A tyrosine on a loop near the target's C-terminus marks this binding site. Beside it runs a helix that offers an isoleucine and a leucine, then a cluster of glutamates. The target is a DUF234 domain-containing protein from a Methanophagales archaeon, and the binder is a nanobody.

Target sequence: MPDDFRACRNHPKNNAFIGLAFEEIAAEFLRNNYRVGKWWHKDTEIDLVGVRKGEVAFFEVKWRDMGYGDAIKVLQRLEEKAEAVELKGKRSYGVIARKIEGKEKLRDYPVYDLSNLSERNHKISRD

Starting nanobody: QVKLEESGGGSVQTGGSLRLTCAASGRTFDRYTMGWFRQAPGKEREFVSGINWNGVLTGYADSVKGRFTISRDNAKNTVDLQMNSLKPEDTAIYYCAAAERSLLPDREEKYAYWGQGTQVTVSS

Predicted structure:
């Protein structure tokens, strides 16, 4: 998270505030397994980037409900955005949202919602 | 680490059908996104279709959408491309390719392993 790291502060409404609070909750969830920061470059941002030995994990955080199809689109965009990231390590891509419908169809992807965040002891696979 | 071999190519008339099969050897086939690419004489290789490791995500080039169907069988370590309503523009060498756990099936640079290709010829 070198020179492009910073906190995002320019959200104009109550949804922006709730989104920032949810992002911090998601960051704490990930800190059980990673050193966590944000990444940005020009017009492109990645909400959370987790680093541990030999691994870089990218996450988007969305305070909204979505279906598994929308989660896949978020993951695809995230992999595309991560091409600009120069951190070394085995890469993984995930999404954290308020609720993800059909989450069981995505069990091979690191997708989480509030039900997962409330479990507190979740361990993220490295495979 | 994975070897790929295409089969099922050949010649057909316009409007005909062909089924291509890619057989994969090696461990952990279920970790690979599989793609089909094609190259016509004098043109750059282009994406045709792709399918992620568990089969949930599929992608198609606009030029083949609705005519081609990709599928995989992880028990047999195969991926198939069913090609219907073939046109002369579909004439090309078709390549099977594998990428480790990519969600971007149309990104040729993600594919580390490639087959030798199989010729498909569609005559008027």

Numbering runs sequentially along each chain, rather than by an antibody scheme. Every structure and every change in binding here is computed, and none has been checked by measurement.

At the start, the nanobody's CDR2 loop meets target I72, D108 and Y109, the landmark tyrosine. CDR3 lies along the helix, from target L75 to E83. Each step mutates the best design so far and is judged against it.

## Step 1: position 103

Q: Would you keep L to I at position 103, or drop it?

A: Drop it; predicted binding suffers. In CDR3, L103 rests against target L75 and Y109, while its backbone hydrogen-bonds to target Q76 and E79. The isoleucine variant cannot be placed reliably. Isoleucine is just as greasy but branches nearer the backbone, so shape probably matters here.

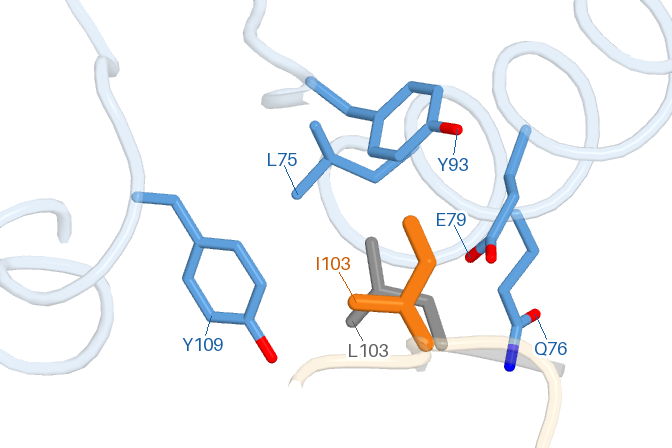
L to I at position 103 near target L75, Q76, E79 and Y109, with the old side chain gray, the new one orange and target residues blue. The close-ups each come from a single predicted structure, whose polar contacts are dashed; the discussion ignores those that don't recur across predictions.

## Step 2: positions 103 and 104

Q: Is a variant with L to V at position 103 and L to Y at position 104 worse at binding?

A: Yes, it is predicted to be worse. The binder's L104 normally lies across target Q76, E79 and E80. With one leucine shortened and the other made aromatic, no dependable pose emerges, and neither mutation can be singled out.

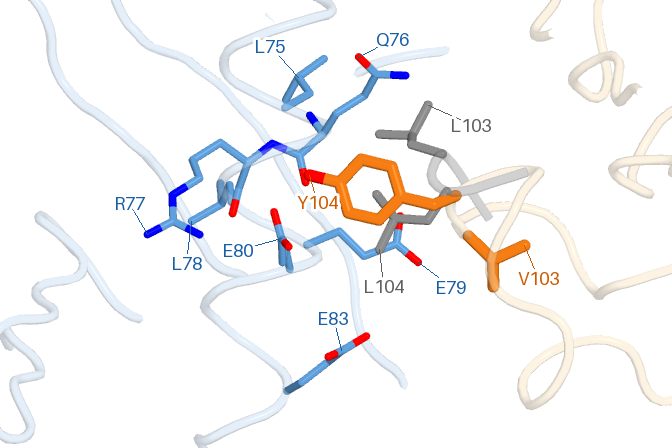
L to V at position 103 and L to Y at position 104, laid onto the earlier pose near target L75, Q76, E79 and E80.

## Step 3: positions 57 and 102

Q: With L to Y at position 57 and S to G at position 102, would the nanobody lose grip?

A: Yes, its modelled grip loosens. L57 in CDR2 touches target I72, and S102 in CDR3 hydrogen-bonds to target E79. Tyrosine adds bulk and glycine removes the hydroxyl. Either could matter, but the variant's placement is too uncertain to say.

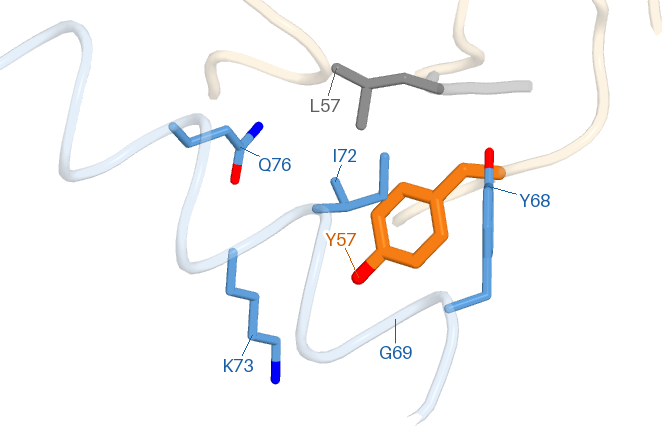
L to Y at position 57, with target I72, K73 and Q76.

## Step 4: positions 105 and 109

Q: Do P to V at position 105 and E to G at position 109 leave binding intact?

A: Yes, and predicted binding improves greatly. In CDR3, P105 only grazes target Q76, while E109 sits near target E83, negative beside negative. Neither replacement makes a lasting contact. Relief of that repulsion is a plausible cause, though the proline's removal may contribute too.

Elsewhere, binder D30 and R31 gain salt bridges to target R107 and D108 respectively, and binder V56 settles against target I72. Binder N54 loses its hydrogen bond to target D108, and binder K110 its bridge to target E83. Both mutations carry forward.

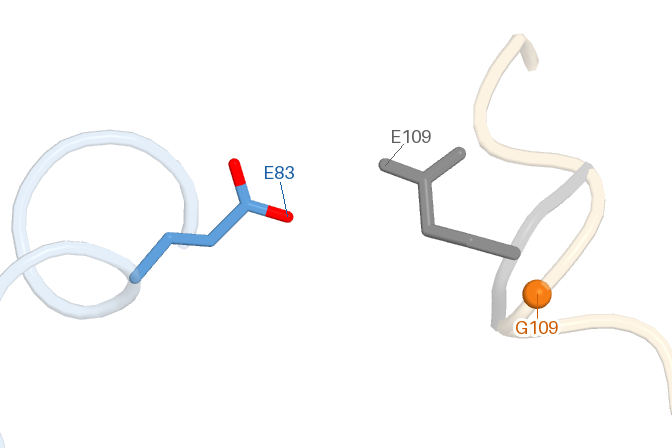
E to G at position 109, with target E83.

## Step 5: position 52

Q: Before I order N to L at position 52, does it hurt binding?

A: Yes, predicted binding suffers badly. N52 in CDR2 now only brushes target I72, and leucine finds no stable contact. Binder K110 regains target E83, but binder D30 loses its salt bridge, and L57 and L104 lose some packing. The asparagine may help shape its loop.

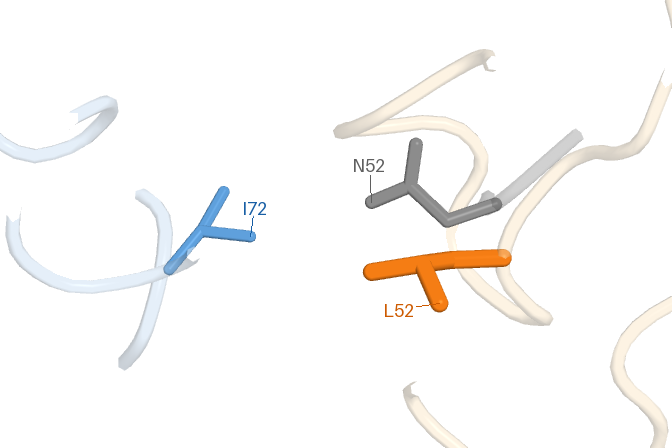
N to L at position 52, with target I72.

## Step 6: positions 31 and 102

Q: Would you keep R to Y at position 31 together with S to A at position 102?

A: Drop them; predicted binding falls sharply. R31 in CDR1 leans on target D108 and forms a salt bridge with it, while binder S102 bonds to target E79. The replacements lack the charge and the hydroxyl those bonds use. No trustworthy pose results, and their effects cannot be separated.

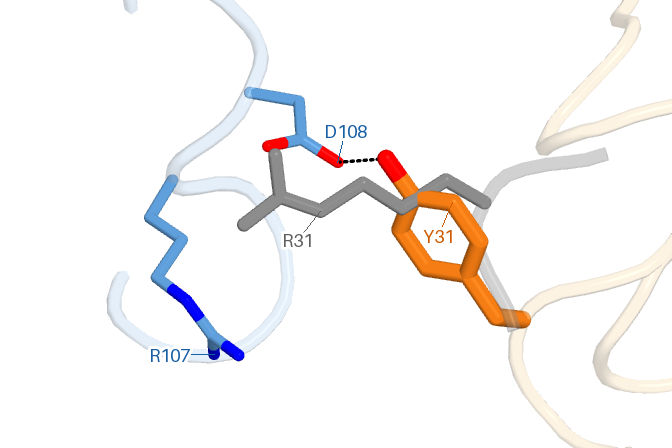
R to Y at position 31, with target R107 and D108.

## Step 7: position 57

Q: Is L to R at position 57 worse at binding than the best design so far?

A: Yes, far worse in the prediction. Binder L57 now covers target I72, K73 and Q76, whereas arginine keeps only I72. Binder V56 also leaves I72, D30 loses its salt bridge, and L103 loses its backbone bond to target Q76. A compact, nonpolar side chain seems to suit this surface.

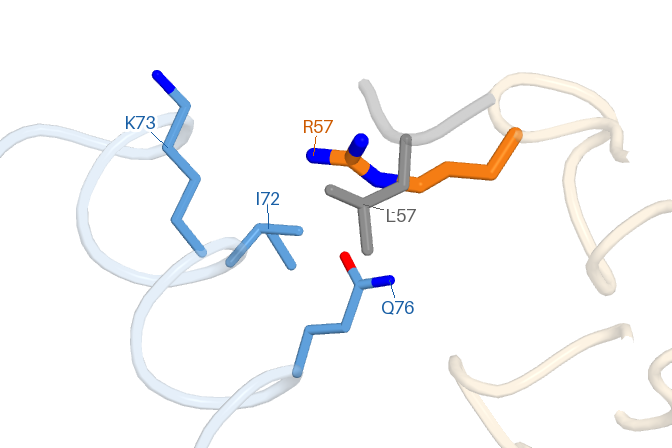
L to R at position 57, with target I72, K73 and Q76.

## Step 8: position 54

Q: Would N to G at position 54 cost the nanobody grip?

A: Yes, its grip is expected to loosen. N54 in CDR2 skims target Y68 and I72. Glycine gives up even that, and binder V56 slips off I72. The asparagine may matter mostly for positioning its neighbours.

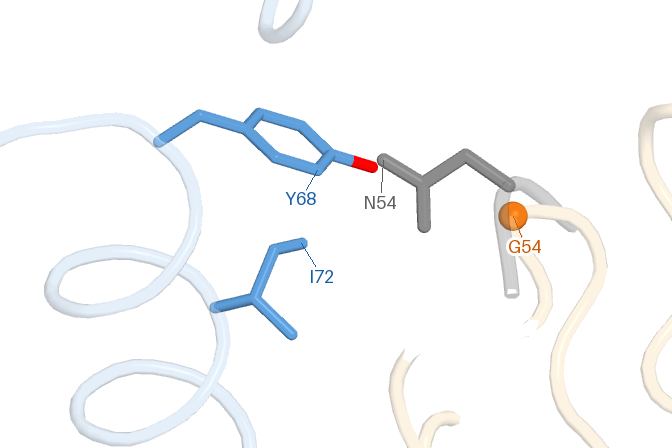
N to G at position 54, with target Y68 and I72.

## Step 9: position 56

Q: Does V to T at position 56 leave binding intact?

A: No, it impairs predicted binding. V56 in CDR2 nestles against target G69 and I72. Threonine merely brushes target Y68, and binder L104 loses contact with target E83. The two side chains are similar in size, so swapping a methyl for a hydroxyl probably suits this nonpolar patch poorly.

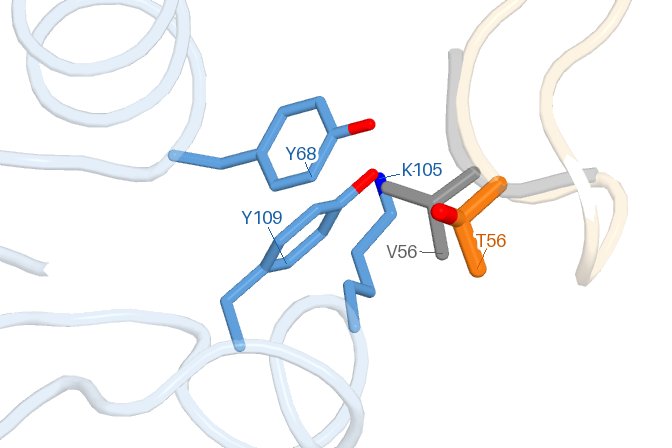
V to T at position 56, with the old binder laid onto the new pose near target Y68, K105 and Y109.

## Step 10: position 104

Q: Before L to V at position 104 goes on the order sheet, does it hurt binding?

A: Yes, severely, according to the prediction. Binder L104 spans target Q76, E79, E80 and E83, whose side chains offer carbon stems as well as polar tips. With valine, no convincing pose is found. Leucine's reach and shape probably fit this stretch better.

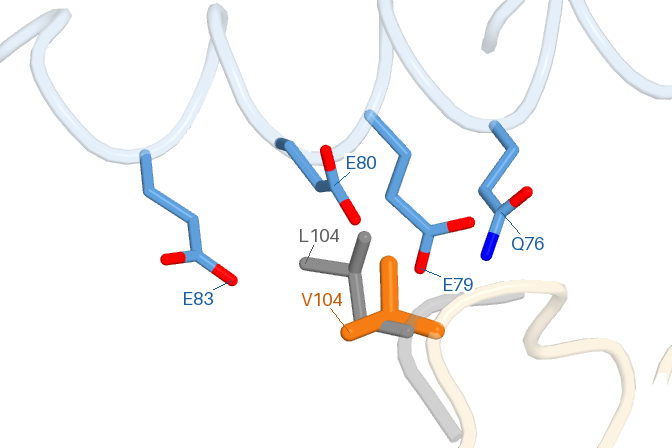
L to V at position 104, with target Q76, E79, E80 and E83.

## Step 11: position 103

Q: Would you keep or drop L to T at position 103?

A: Drop it; modelled binding weakens. Threonine retains both backbone bonds, still touches target Q76 and Y109, and adds a hydrogen bond to target E79. But it loses leucine's contacts with target I72 and L75. Elsewhere, binder W53 and K110 gain contacts while L104 loses one. The extra polar bond apparently cannot replace the hydrophobic fit.

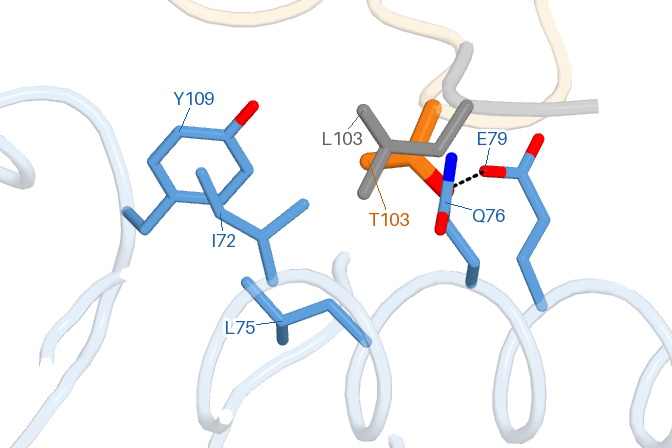
L to T at position 103, with target I72, L75, Q76, E79 and Y109.

## Step 12: positions 102 and 103

Q: Is a variant with S to R at position 102 and L to R at position 103 a worse binder?

A: Yes, it is computed to be much worse. Arginines might seem natural partners for an acidic helix, but these replace a small partner of target E79 and a leucine tucked among nonpolar residues. The pose becomes unreliable. Crowding is possible, though neither mutation is tested alone.

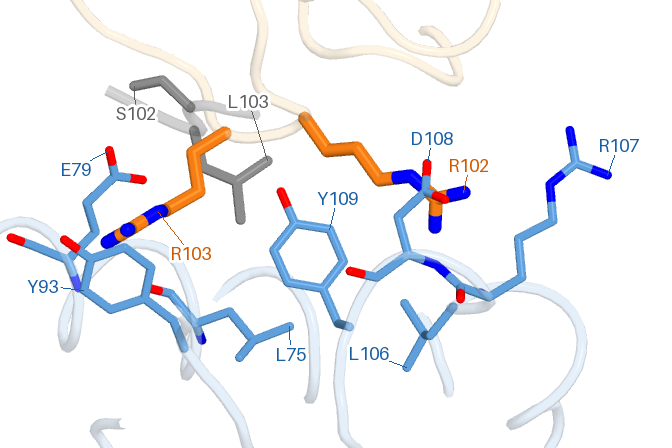
S to R at position 102 and L to R at position 103, laid onto the earlier pose near target L75, E79 and Y109.

## Step 13: position 112

Q: With A to D at position 112, would the nanobody lose grip?

A: No, its predicted grip tightens. Neither residue at this CDR3 position holds a contact with the target, so the effect is probably indirect. Binder R31 now lies against target R107 and gains a backbone hydrogen bond with it, despite their like charges. Binder W53 reaches target L106, while binder D30 loses its salt bridge. The mutation carries forward.

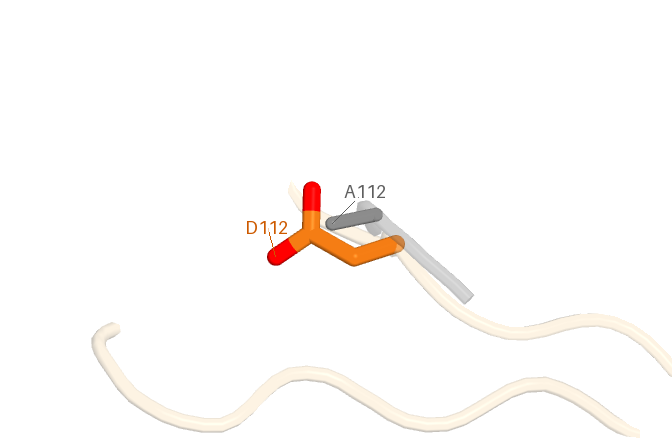
A to D at position 112, with no target residue close enough to draw.

## Step 14: position 110

Q: Does K to N at position 110 leave binding intact?

A: No, predicted binding drops steeply. K110 in CDR3 forms a salt bridge with target E79, which the shorter, neutral asparagine hardly reaches. Binder R101 picks up target D108, but binder R31 loses target R107. A long, positive side chain appears valuable here.

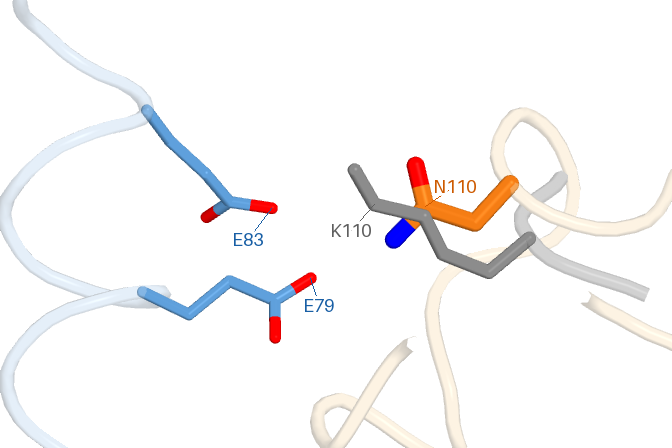
K to N at position 110, with target E79 and E83.

## Step 15: position 54

Q: Before I order N to K at position 54, does it hurt binding?

A: Yes, predicted binding suffers greatly. Lysine trades light contacts with target Y68, I72 and K105 for a salt bridge to target D108, but also approaches the positive target R107. The pose shifts: binder W53 and K110 gain contacts, and R31 leaves target R107. As with glycine, replacing this asparagine seems to unsettle the surrounding fit.

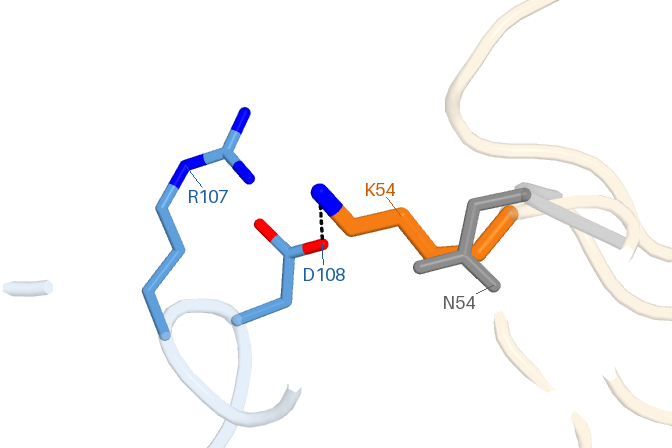
N to K at position 54, with the old binder laid onto the new pose near target R107 and D108.

## Step 16: position 102

Q: Would you keep S to P at position 102?

A: Drop it; predicted binding is far weaker. Proline lacks the hydroxyl that binder S102 can offer target E79, and it constrains the backbone beside binder L103. Either could contribute, but there is no firm pose to inspect.

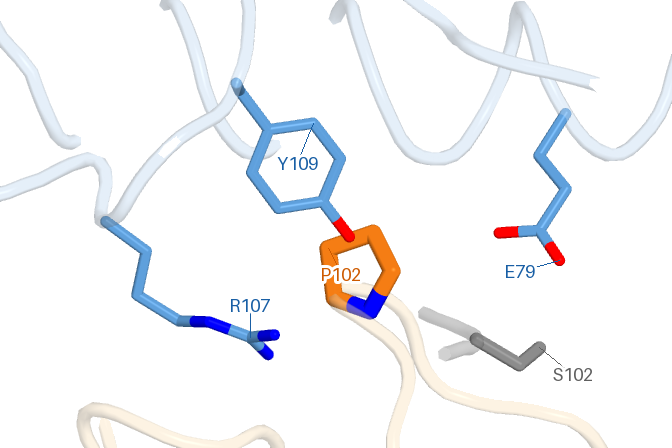
S to P at position 102, laid onto the earlier pose near target E79, R107 and Y109.

## What this target wants

The best design comes from step 13 and carries P to V at position 105, E to G at position 109 and A to D at position 112. It is predicted to bind far better than the start, with moderate confidence in its interface.

Final nanobody: QVKLEESGGGSVQTGGSLRLTCAASGRTFDRYTMGWFRQAPGKEREFVSGINWNGVLTGYADSVKGRFTISRDNAKNTVDLQMNSLKPEDTAIYYCAAAERSLLVDREGKYDYWGQGTQVTVSS

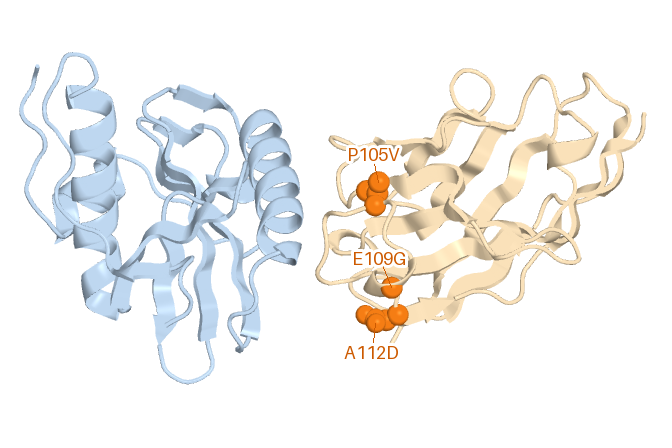
The final complex, with the target pale blue, the binder pale orange and the side chains that differ from the start as orange spheres.

The predictions favor a nonpolar core. Binder L103 fits among target I72, L75, Q76 and Y109, with L104 further along the helix. Binder V56 and L57 cover target I72. Binder W53, never mutated here, joins that residue to the target loop, where binder R31 also sits.

Around the target's glutamates, they favor a small hydrogen-bond donor at binder position 102 and positive side chains: binder K110 pairs with target E79, and the untested binder R107 with target E80 and E83. They also favor keeping binder N52 and N54, despite their light contacts.

Avoid reshaping the leucines, making the core polar, or buying a new bond at the cost of existing fit. An acid facing target E83 is probably unhelpful too. Finally, look beyond the contact surface: none of the three retained residues holds a lasting contact with the target.